A cysteine near the start of a helix, flanked by loops carrying both hydrophobic and charged side chains, is the landmark of this binding site. It belongs to the target, a bacterial thioredoxin-dependent peroxiredoxin, an enzyme that reduces peroxides.

The target sequence is: MGLQQGKTAPDFELKDQDGEKFHLASELKKGPVVLFFYPADFTPGCTAEACSFRDSYEQFTDAGAIVAGISTDSANSHRKFASKYRLPFTLLSDTGGAVARKFAVGRRLMGLLPGRETFVIDRNGMVRLNFNSMGPKGHVRTALQIVRELKGD

The starting design, a minibinder of 64 residues, is: SDDERLKAFIMGAIILLFKGIIDQEDSFLLAIVLAKAFGLKFGDEEIVERYDKYYKEYEKKVNQ

Structure prediction before any mutation:
């Protein structure tokens, strides 16, 4: 079970699929961040989840949110994944899983990979949602509800 | 060869799925993890594509 609602999200800096830096604290100055952890690019469950975020992407940006996916895959893998499925958001390379450990993301395959877990982090760095579902369904709808509530605050 | 090793990793993961030991998502992930742990130079996309091929072949065989 990852970081609970009400806890301060740990800061981090990772590279996206284009080699550009993503610094969480800096991004939070622009708006809330929806950060979804997934085990691996191209697998059917992870693809379904990424495509679901893609299909709702304009609703997230209309609500002022930044969407970022994160896995242990390389930037090159992320670039191919984003190109193939036309993913408009940032994919972050957490090589070795250090950021997933900071977020206490649940582990799969006897600890070899981070699991699937979605966080909504408000501009003050507070976790407002920690959604941990076995399947990809629900992650998008639940995250969107929270970011819309934050916009109304 | 690396192709033969990858096939063995994928087939092992598929067999565990059909025995009910792991679910399908973990079966894909296990194949990927094993390939990387043994230094095979296949990308995740190619591993998934080969998994799908071998899955269909195995499914057909067990449904005879």
């Amino acid at each position: 079970m990852g970081l609970q609602q009400g806890k301060t999200a740990p800061d981090f800096e990772l590279k996206d699929q284009d080699g550009e830096k993503f610094h969480l604290a800096s991004e939070l100055k622009k708006g809330p961040v929806v950060l979804f952890f997934y085990p691996a690019d191209f697998t059917p469950g992870c693809t379904a989840e990424a495509c679901s975020f893609r299909d709702s992407y304009e609703q997230f940006t209309d609500a002022g949110a930044i969407v970022a996916g994160i896995s242990t895959d390389s930037a090159n893998s992320h670039r191919k994944f984003a190109s193939k499925y036309r993913l408009p958001f940032t994919l972050l390379s957490d090589t070795g899983g250090a950021v997933a450990r900071k977020f206490a993301v649940g582990r799969r395959l006897m600890g070899l990979l981070p699991g699937r877990e979605t966080f909504v982090i408000d501009r003050n760095g507070m976790v407002r949602l920690n959604f941990n579902s076995m399947g990809p369904k629900g992650h998008v709808r639940t995250a969107l509800q929270i970011v819309r509530e934050l916009k109304g605050d | 060869s690396d192709d033969e090793r990858l096939k063995a990793f994928i087939m092992g993961a598929i067999i565990l799925l059909f025995k009910g030991i792991i679910d399908q998502e973990d079966s894909f992930l296990l194949a990927i993890v094993l390939a990387k742990a043994f230094g095979l130079k296949f990308g995740d996309e190619e591993i998934v594509e080969r998994y799908d091929k071998y899955y269909k072949e195995y499914e057909k065989k067990v449904n005879q």

The binder meets the target mainly through its second and third helices. Each step makes one substitution in the parent sequence, meaning the best design so far, and is compared with that parent. All structures and binding effects described here are computed, and none is a laboratory measurement.

## Step 1: Glu45 to tryptophan

Tryptophan in place of the binder's Glu45 is disfavored by the calculation. The glutamate, in helix 3, rests against the target's Phe42 and forms a salt bridge with its Lys84. A bulky, neutral indole cannot keep that charge pairing, which may explain the result, although the tryptophan's own position is too uncertain to describe. Glu45 stays.

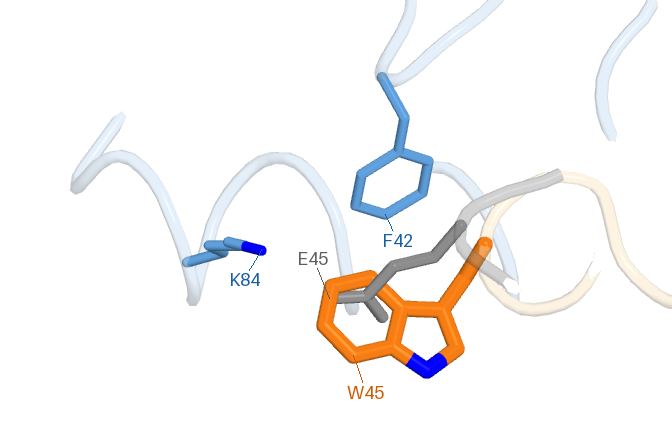
Tryptophan (orange) in place of the binder's Glu45 (gray), with the target's Phe42 and Lys84 in blue. The close-ups each come from a single predicted structure, whose polar contacts are dashed; the text counts only contacts that most of the models share.

## Step 2: Val48 to proline

With proline in place of the binder's Val48, predicted affinity falls. The valine sits one turn further along helix 3, against the target's Phe42 and Thr43. The proline cannot be placed reliably, but it lacks the backbone amide hydrogen that a helix uses for hydrogen bonding, so local distortion is a plausible cause.

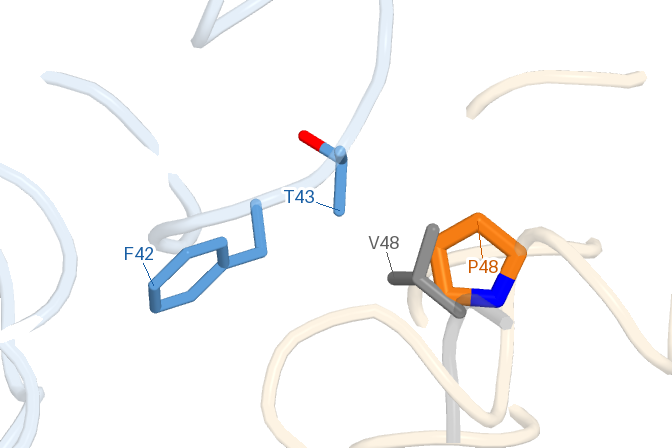
Proline in place of Val48, beside the target's Phe42 and Thr43.

## Step 3: Val48 to lysine

Lysine in place of the binder's Val48 is predicted to diminish binding sharply. The modelling again offers no dependable geometry for the new residue. Presumably a long, charged side chain is a poor match for the spot where compact, nonpolar valine meets the target's Phe42 and Thr43. The parent sequence keeps its valine.

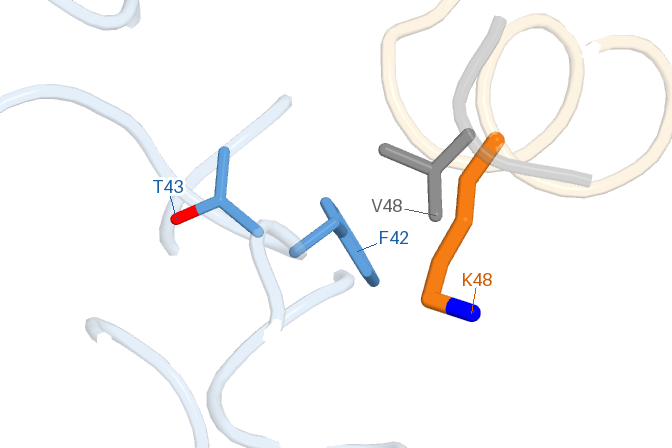
Lysine in place of Val48, with the target's Phe42 and Thr43.

## Step 4: Val33 to phenylalanine

With phenylalanine in place of the binder's Val33, predicted affinity rises. Valine at this helix 2 position touches the target's Leu112 and Leu113, whereas the ring lies against Leu113 and Pro114. A broad aromatic face probably covers this hydrophobic loop better.

Nearby, the binder's Asp26 shifts from the target's Leu109 to Leu113, and the binder's Asp23 and Glu25 give up their salt bridges to the target's Arg108. Phe33 is carried forward despite those losses.

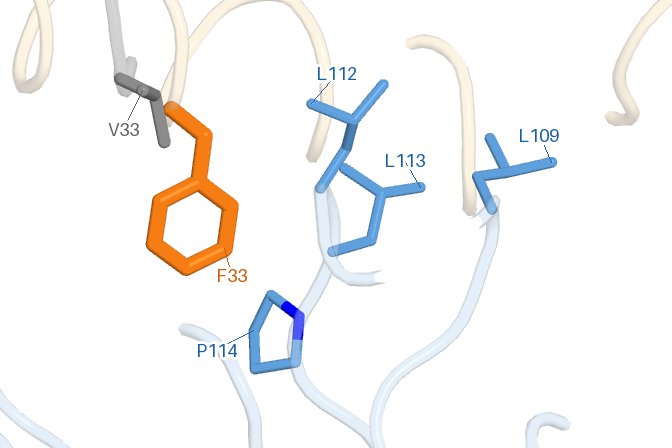
Phenylalanine in place of Val33, near the target's Leu109, Leu112, Leu113 and Pro114.

## Step 5: Phe28 to tyrosine

Tyrosine in place of the binder's Phe28 is predicted to boost binding greatly. From helix 2, phenylalanine contacts the target's Pro44, and tyrosine extends that contact to Thr43. The binder's Glu25 also gains a hydrogen bond to the backbone of the target's Cys46, the landmark cysteine, while its Phe33 reaches the target's Ala40.

No hydrogen bond is evident for the added hydroxyl itself, so the benefit may come from better seating of the whole helix. Tyr28 joins the parent sequence.

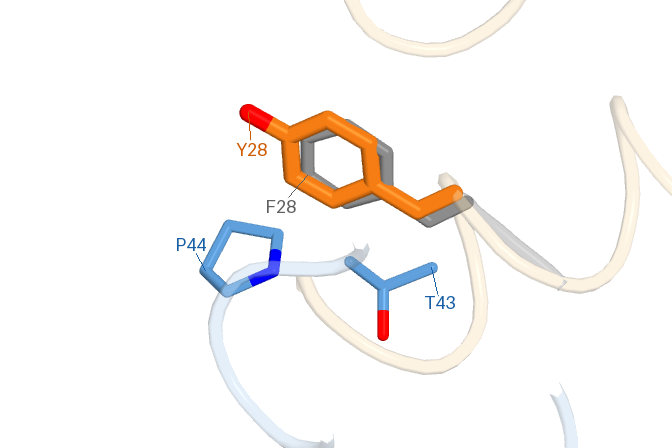
Tyrosine in place of Phe28, beside the target's Thr43 and Pro44.

## Step 6: Leu29 to proline

Predicted affinity decreases with proline in place of the binder's Leu29. Both residues contact the target's Pro39 and Leu113, so the visible differences lie elsewhere. The binder's Asp26 picks up the target's Leu109, but its Glu25 loses hydrogen bonds to the target's Thr43 and Gly45 backbone, along with its packing against Gly45. Proline probably disturbs helix 2 enough to dislodge this glutamate, one turn away.

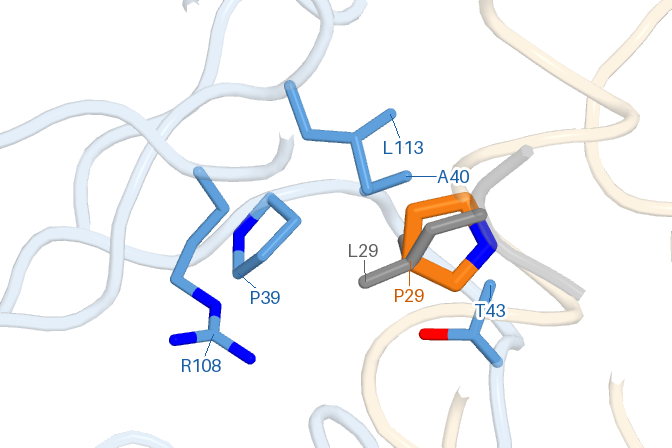
Proline in place of Leu29, among the target's Pro39, Ala40, Thr43, Arg108 and Leu113.

## Step 7: Leu30 to tryptophan

Tryptophan in place of the binder's Leu30 leaves predicted affinity about the same. The leucine, in helix 2, only grazes the target's Leu112 and Leu113, while the larger indole settles against Leu112. The position seems to lie at the rim of the interface, where extra contact is worth little. Leu30 is retained.

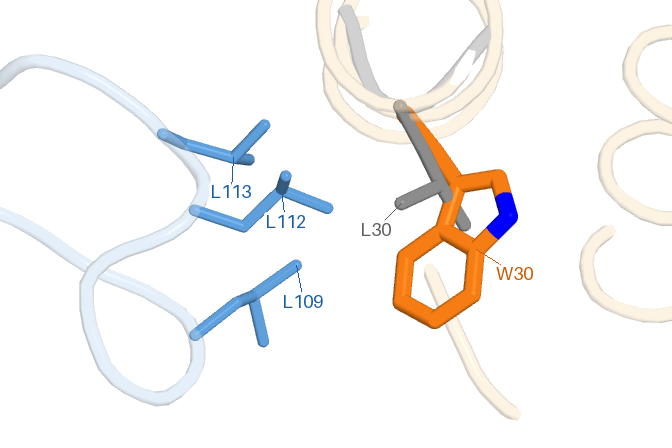
Tryptophan in place of Leu30, near the target's Leu109, Leu112 and Leu113.

## Step 8: Phe33 to lysine

The calculation disfavors lysine in place of the binder's Phe33. In the current parent, the ring spans the target's Pro39 and Ala40 on one side and its Leu112, Leu113 and Pro114 on the other. Lysine keeps only the Leu112 contact and brings a positive charge near the target's Arg107. Lost hydrophobic packing and charge repulsion probably both contribute.

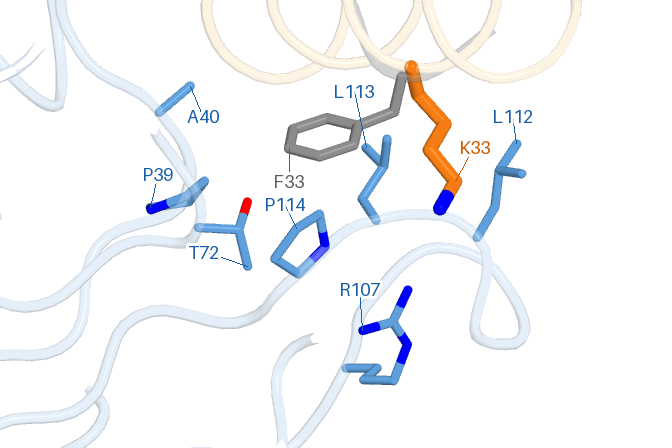
Lysine in place of Phe33, with target residues including Pro39, Ala40, Arg107, Leu112, Leu113 and Pro114.

## Step 9: Leu34 to tyrosine

With tyrosine in place of the binder's Leu34, predicted binding is essentially unchanged. This helix 2 leucine leans on the target's Leu112, whereas tyrosine finds no consistent partner on the target. Together with step 7, this suggests that gaining or losing contact with Leu112 matters little. The parent sequence stands.

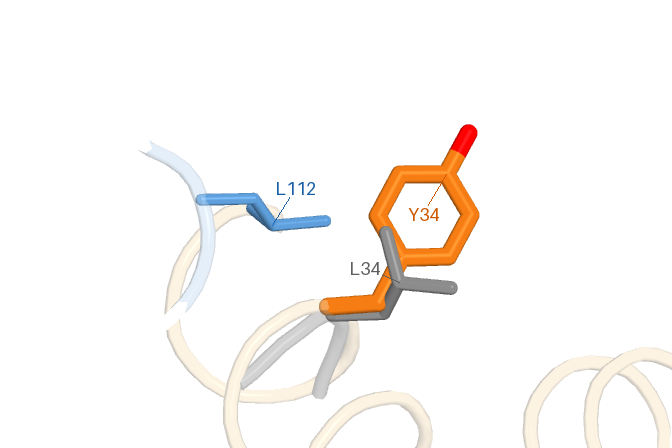
Tyrosine in place of Leu34, with the target's Leu112.

## Step 10: Leu29 to isoleucine

Isoleucine in place of the binder's Leu29 makes no appreciable difference to predicted affinity. The isomer preserves the contacts with the target's Pro39 and Leu113, so a similar hydrophobic volume appears sufficient. Elsewhere, the binder's Leu30 gains contact with the target's Leu113, its Phe33 loses the target's Pro39 and Ala40, and its Asp44 approaches the target's like-charged Asp41. These shifts may be minor or may cancel, and Leu29 stays.

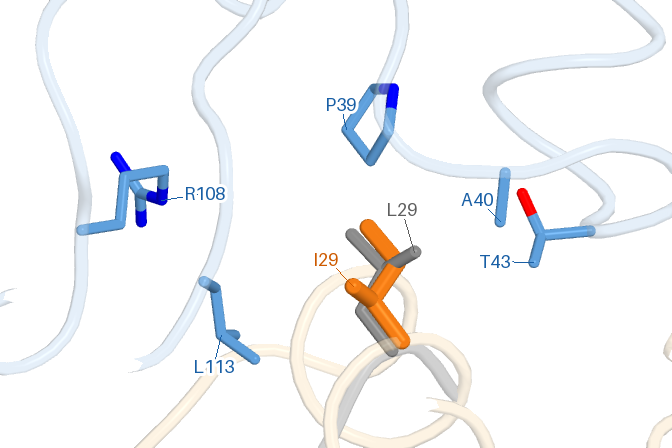
Isoleucine in place of Leu29, among the target's Pro39, Ala40, Thr43, Arg108 and Leu113.

## Step 11: Tyr28 to glutamine

Glutamine in place of the binder's Tyr28 is predicted to diminish binding. It still touches the target's Pro44 but no longer Thr43. The binder's Glu25 gains a salt bridge to the target's Arg108 while losing its hold on Thr43 and Gly45. A flexible polar side chain apparently cannot stand in for the hydroxyl-bearing ring.

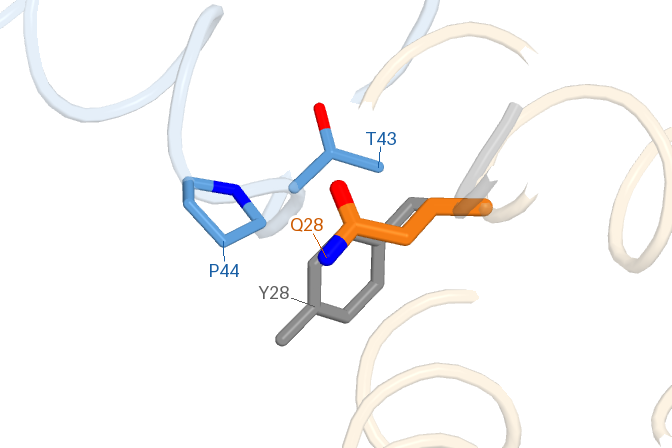
Glutamine in place of Tyr28, beside the target's Thr43 and Pro44.

## Step 12: Val48 to methionine

With methionine in place of the binder's Val48, predicted affinity falls steeply. Both side chains lie against the target's Phe42 and Thr43, so the contacts do not explain the drop. Taken with proline and lysine, the result suggests that this position needs valine's short, branched shape and that hydrophobicity alone is insufficient.

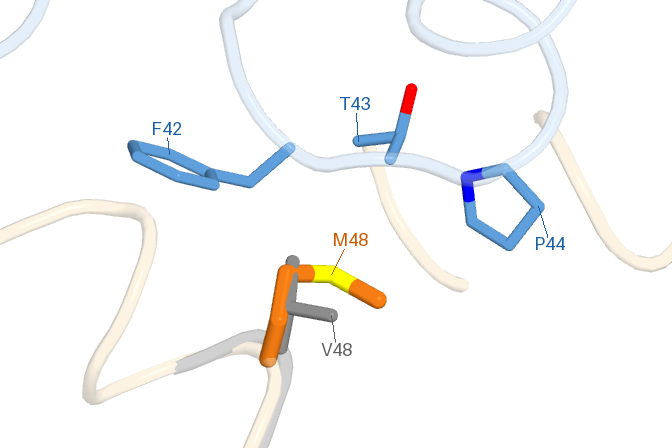
Methionine in place of Val48, near the target's Phe42, Thr43 and Pro44.

## Step 13: Asp26 to asparagine

Asparagine in place of the binder's Asp26 is disfavored by the calculation. The amide, early in helix 2, keeps the contact with the target's Leu113 but cannot form the salt bridge to Arg108. The binder's Glu25 pairs with that arginine instead and leaves the target's Thr43 and Gly45. One reading is that Asp26 satisfies the arginine and so frees Glu25 for hydrogen bonding.

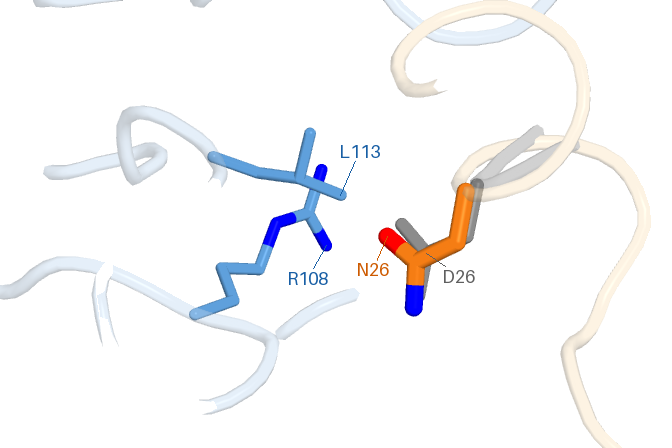
Asparagine in place of Asp26, with the target's Arg108 and Leu113.

## Step 14: Asp44 to asparagine

Predicted affinity increases with asparagine in place of the binder's Asp44. The aspartate, in helix 3, holds a negative charge close to the target's Asp73. Asparagine instead hydrogen bonds to Asp73 and to the backbone of the target's Asp41, and rests against Phe42. The binder's Leu29 also gains contact with the target's Thr43.

The same chemical exchange that removes an attraction in step 13 here seems to replace a repulsion with a useful hydrogen bond donor. Asn44 is carried forward.

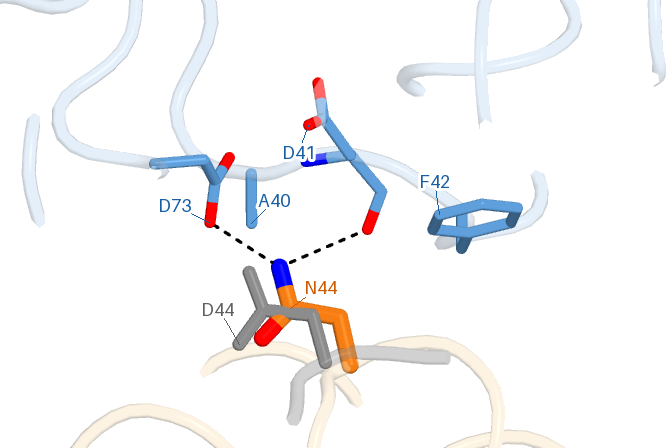
Asparagine in place of Asp44, among the target's Ala40, Asp41, Phe42 and Asp73.

## Step 15: Asn44 to arginine

With arginine in place of the binder's Asn44, predicted affinity decreases. Arginine lies against the target's Asp73 and forms a salt bridge with it, but gives up the target's Asp41 backbone and Phe42. The binder's Leu29 also loses the target's Thr43. The close fit of a short amide appears to be worth more here than an opposite charge.

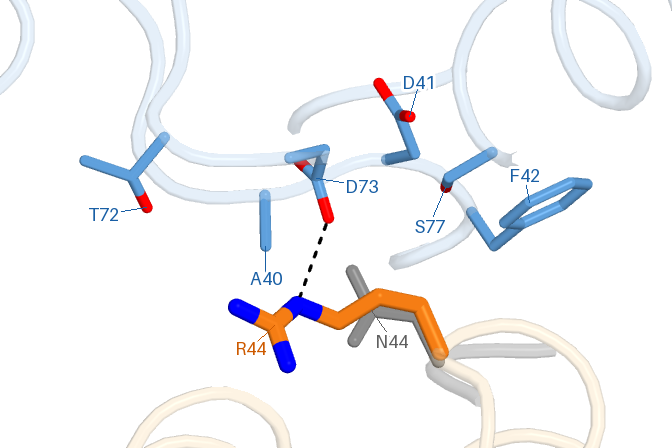
Arginine in place of Asn44, with target residues including Asp41, Phe42 and Asp73.

## Step 16: Phe33 to valine

Valine in place of the binder's Phe33, a return to the starting residue, is predicted to diminish binding. It touches the target's Leu112 and Leu113 but misses Pro39, Ala40 and Pro114. Contacts with the target's Arg108, Leu109 and Leu113 are reshuffled among other binder residues, apparently without compensating. The preference seen in step 4 therefore holds with Tyr28 and Asn44 present.

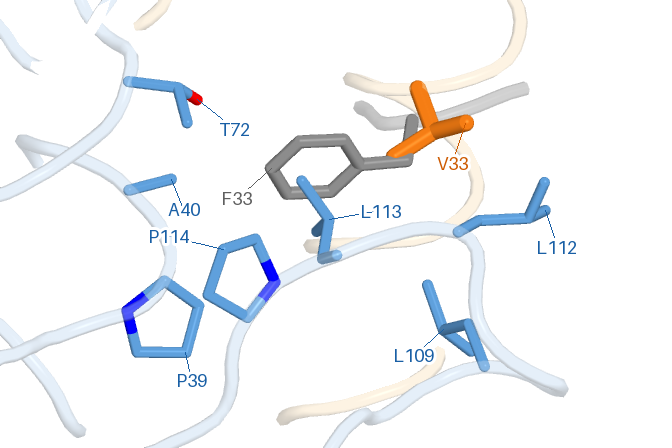
Valine in place of Phe33, with target residues including Pro39, Ala40, Leu112, Leu113 and Pro114.

## Step 17: Leu30 to tyrosine

Predicted affinity holds about level with tyrosine in place of the binder's Leu30. The ring turns a glancing contact with the target's Leu112 into a fuller one, and the binder's Phe33 now touches that leucine too. As with tryptophan, more surface at this edge seems to bring no benefit, and Leu30 remains.

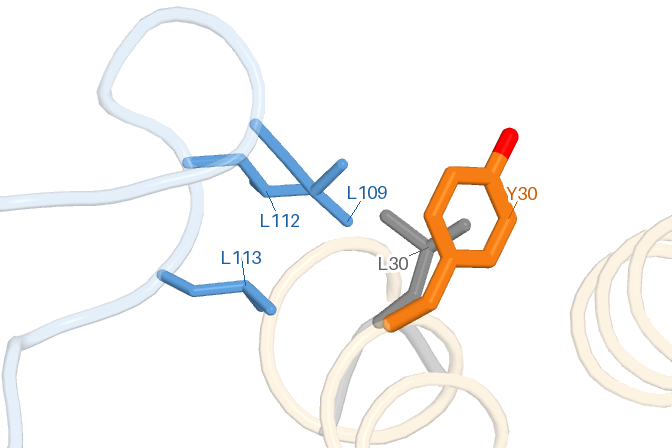
Tyrosine in place of Leu30, near the target's Leu109, Leu112 and Leu113.

## What the target asks of a binder

The best design of the series carries Tyr28, Phe33 and Asn44. Its predicted affinity is far above that of the starting design, and its interface is modelled with confidence.

Its sequence is: SDDERLKAFIMGAIILLFKGIIDQEDSYLLAIFLAKAFGLKFGNEEIVERYDKYYKEYEKKVNQ

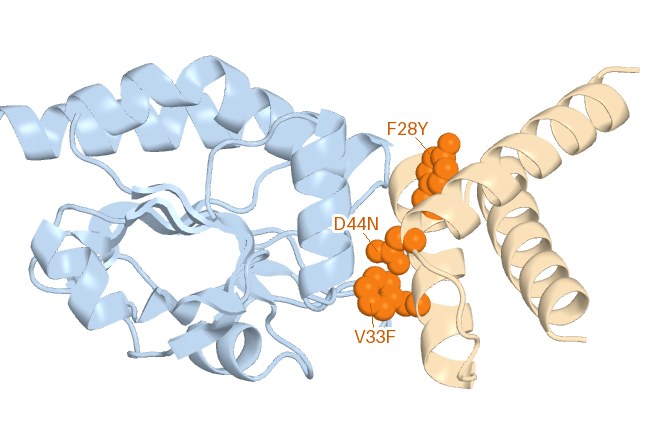
The final complex, with the target in pale blue, the binder in pale orange and the side chains that differ from the start as orange spheres.

On the binder's helix 2, the predictions favor tyrosine at position 28 against the target's Thr43 and Pro44, leucine or isoleucine at 29 against Pro39 and Leu113, and phenylalanine at 33 spanning the target's Pro39 and Pro114 loops. They also favor aspartate at 26 for the target's Arg108. The binder's Glu25 is never varied, but it pairs with the target's Arg116 and hydrogen bonds to Thr43 and the backbone of Gly45 and Cys46, a network that several disfavored variants partly lose.

On helix 3, the predictions favor a short neutral amide at 44 facing the target's Asp41 and Asp73, glutamate at 45 beside Phe42 and Lys84, and compact valine at 48 against Phe42 and Thr43.

Aromatic residues at binder positions 30 and 34 bring no predicted gain. The calculations argue against proline at 29 or 48, long side chains at 48, tryptophan at 45, aspartate or arginine at 44, and giving up the ring at 28 or 33.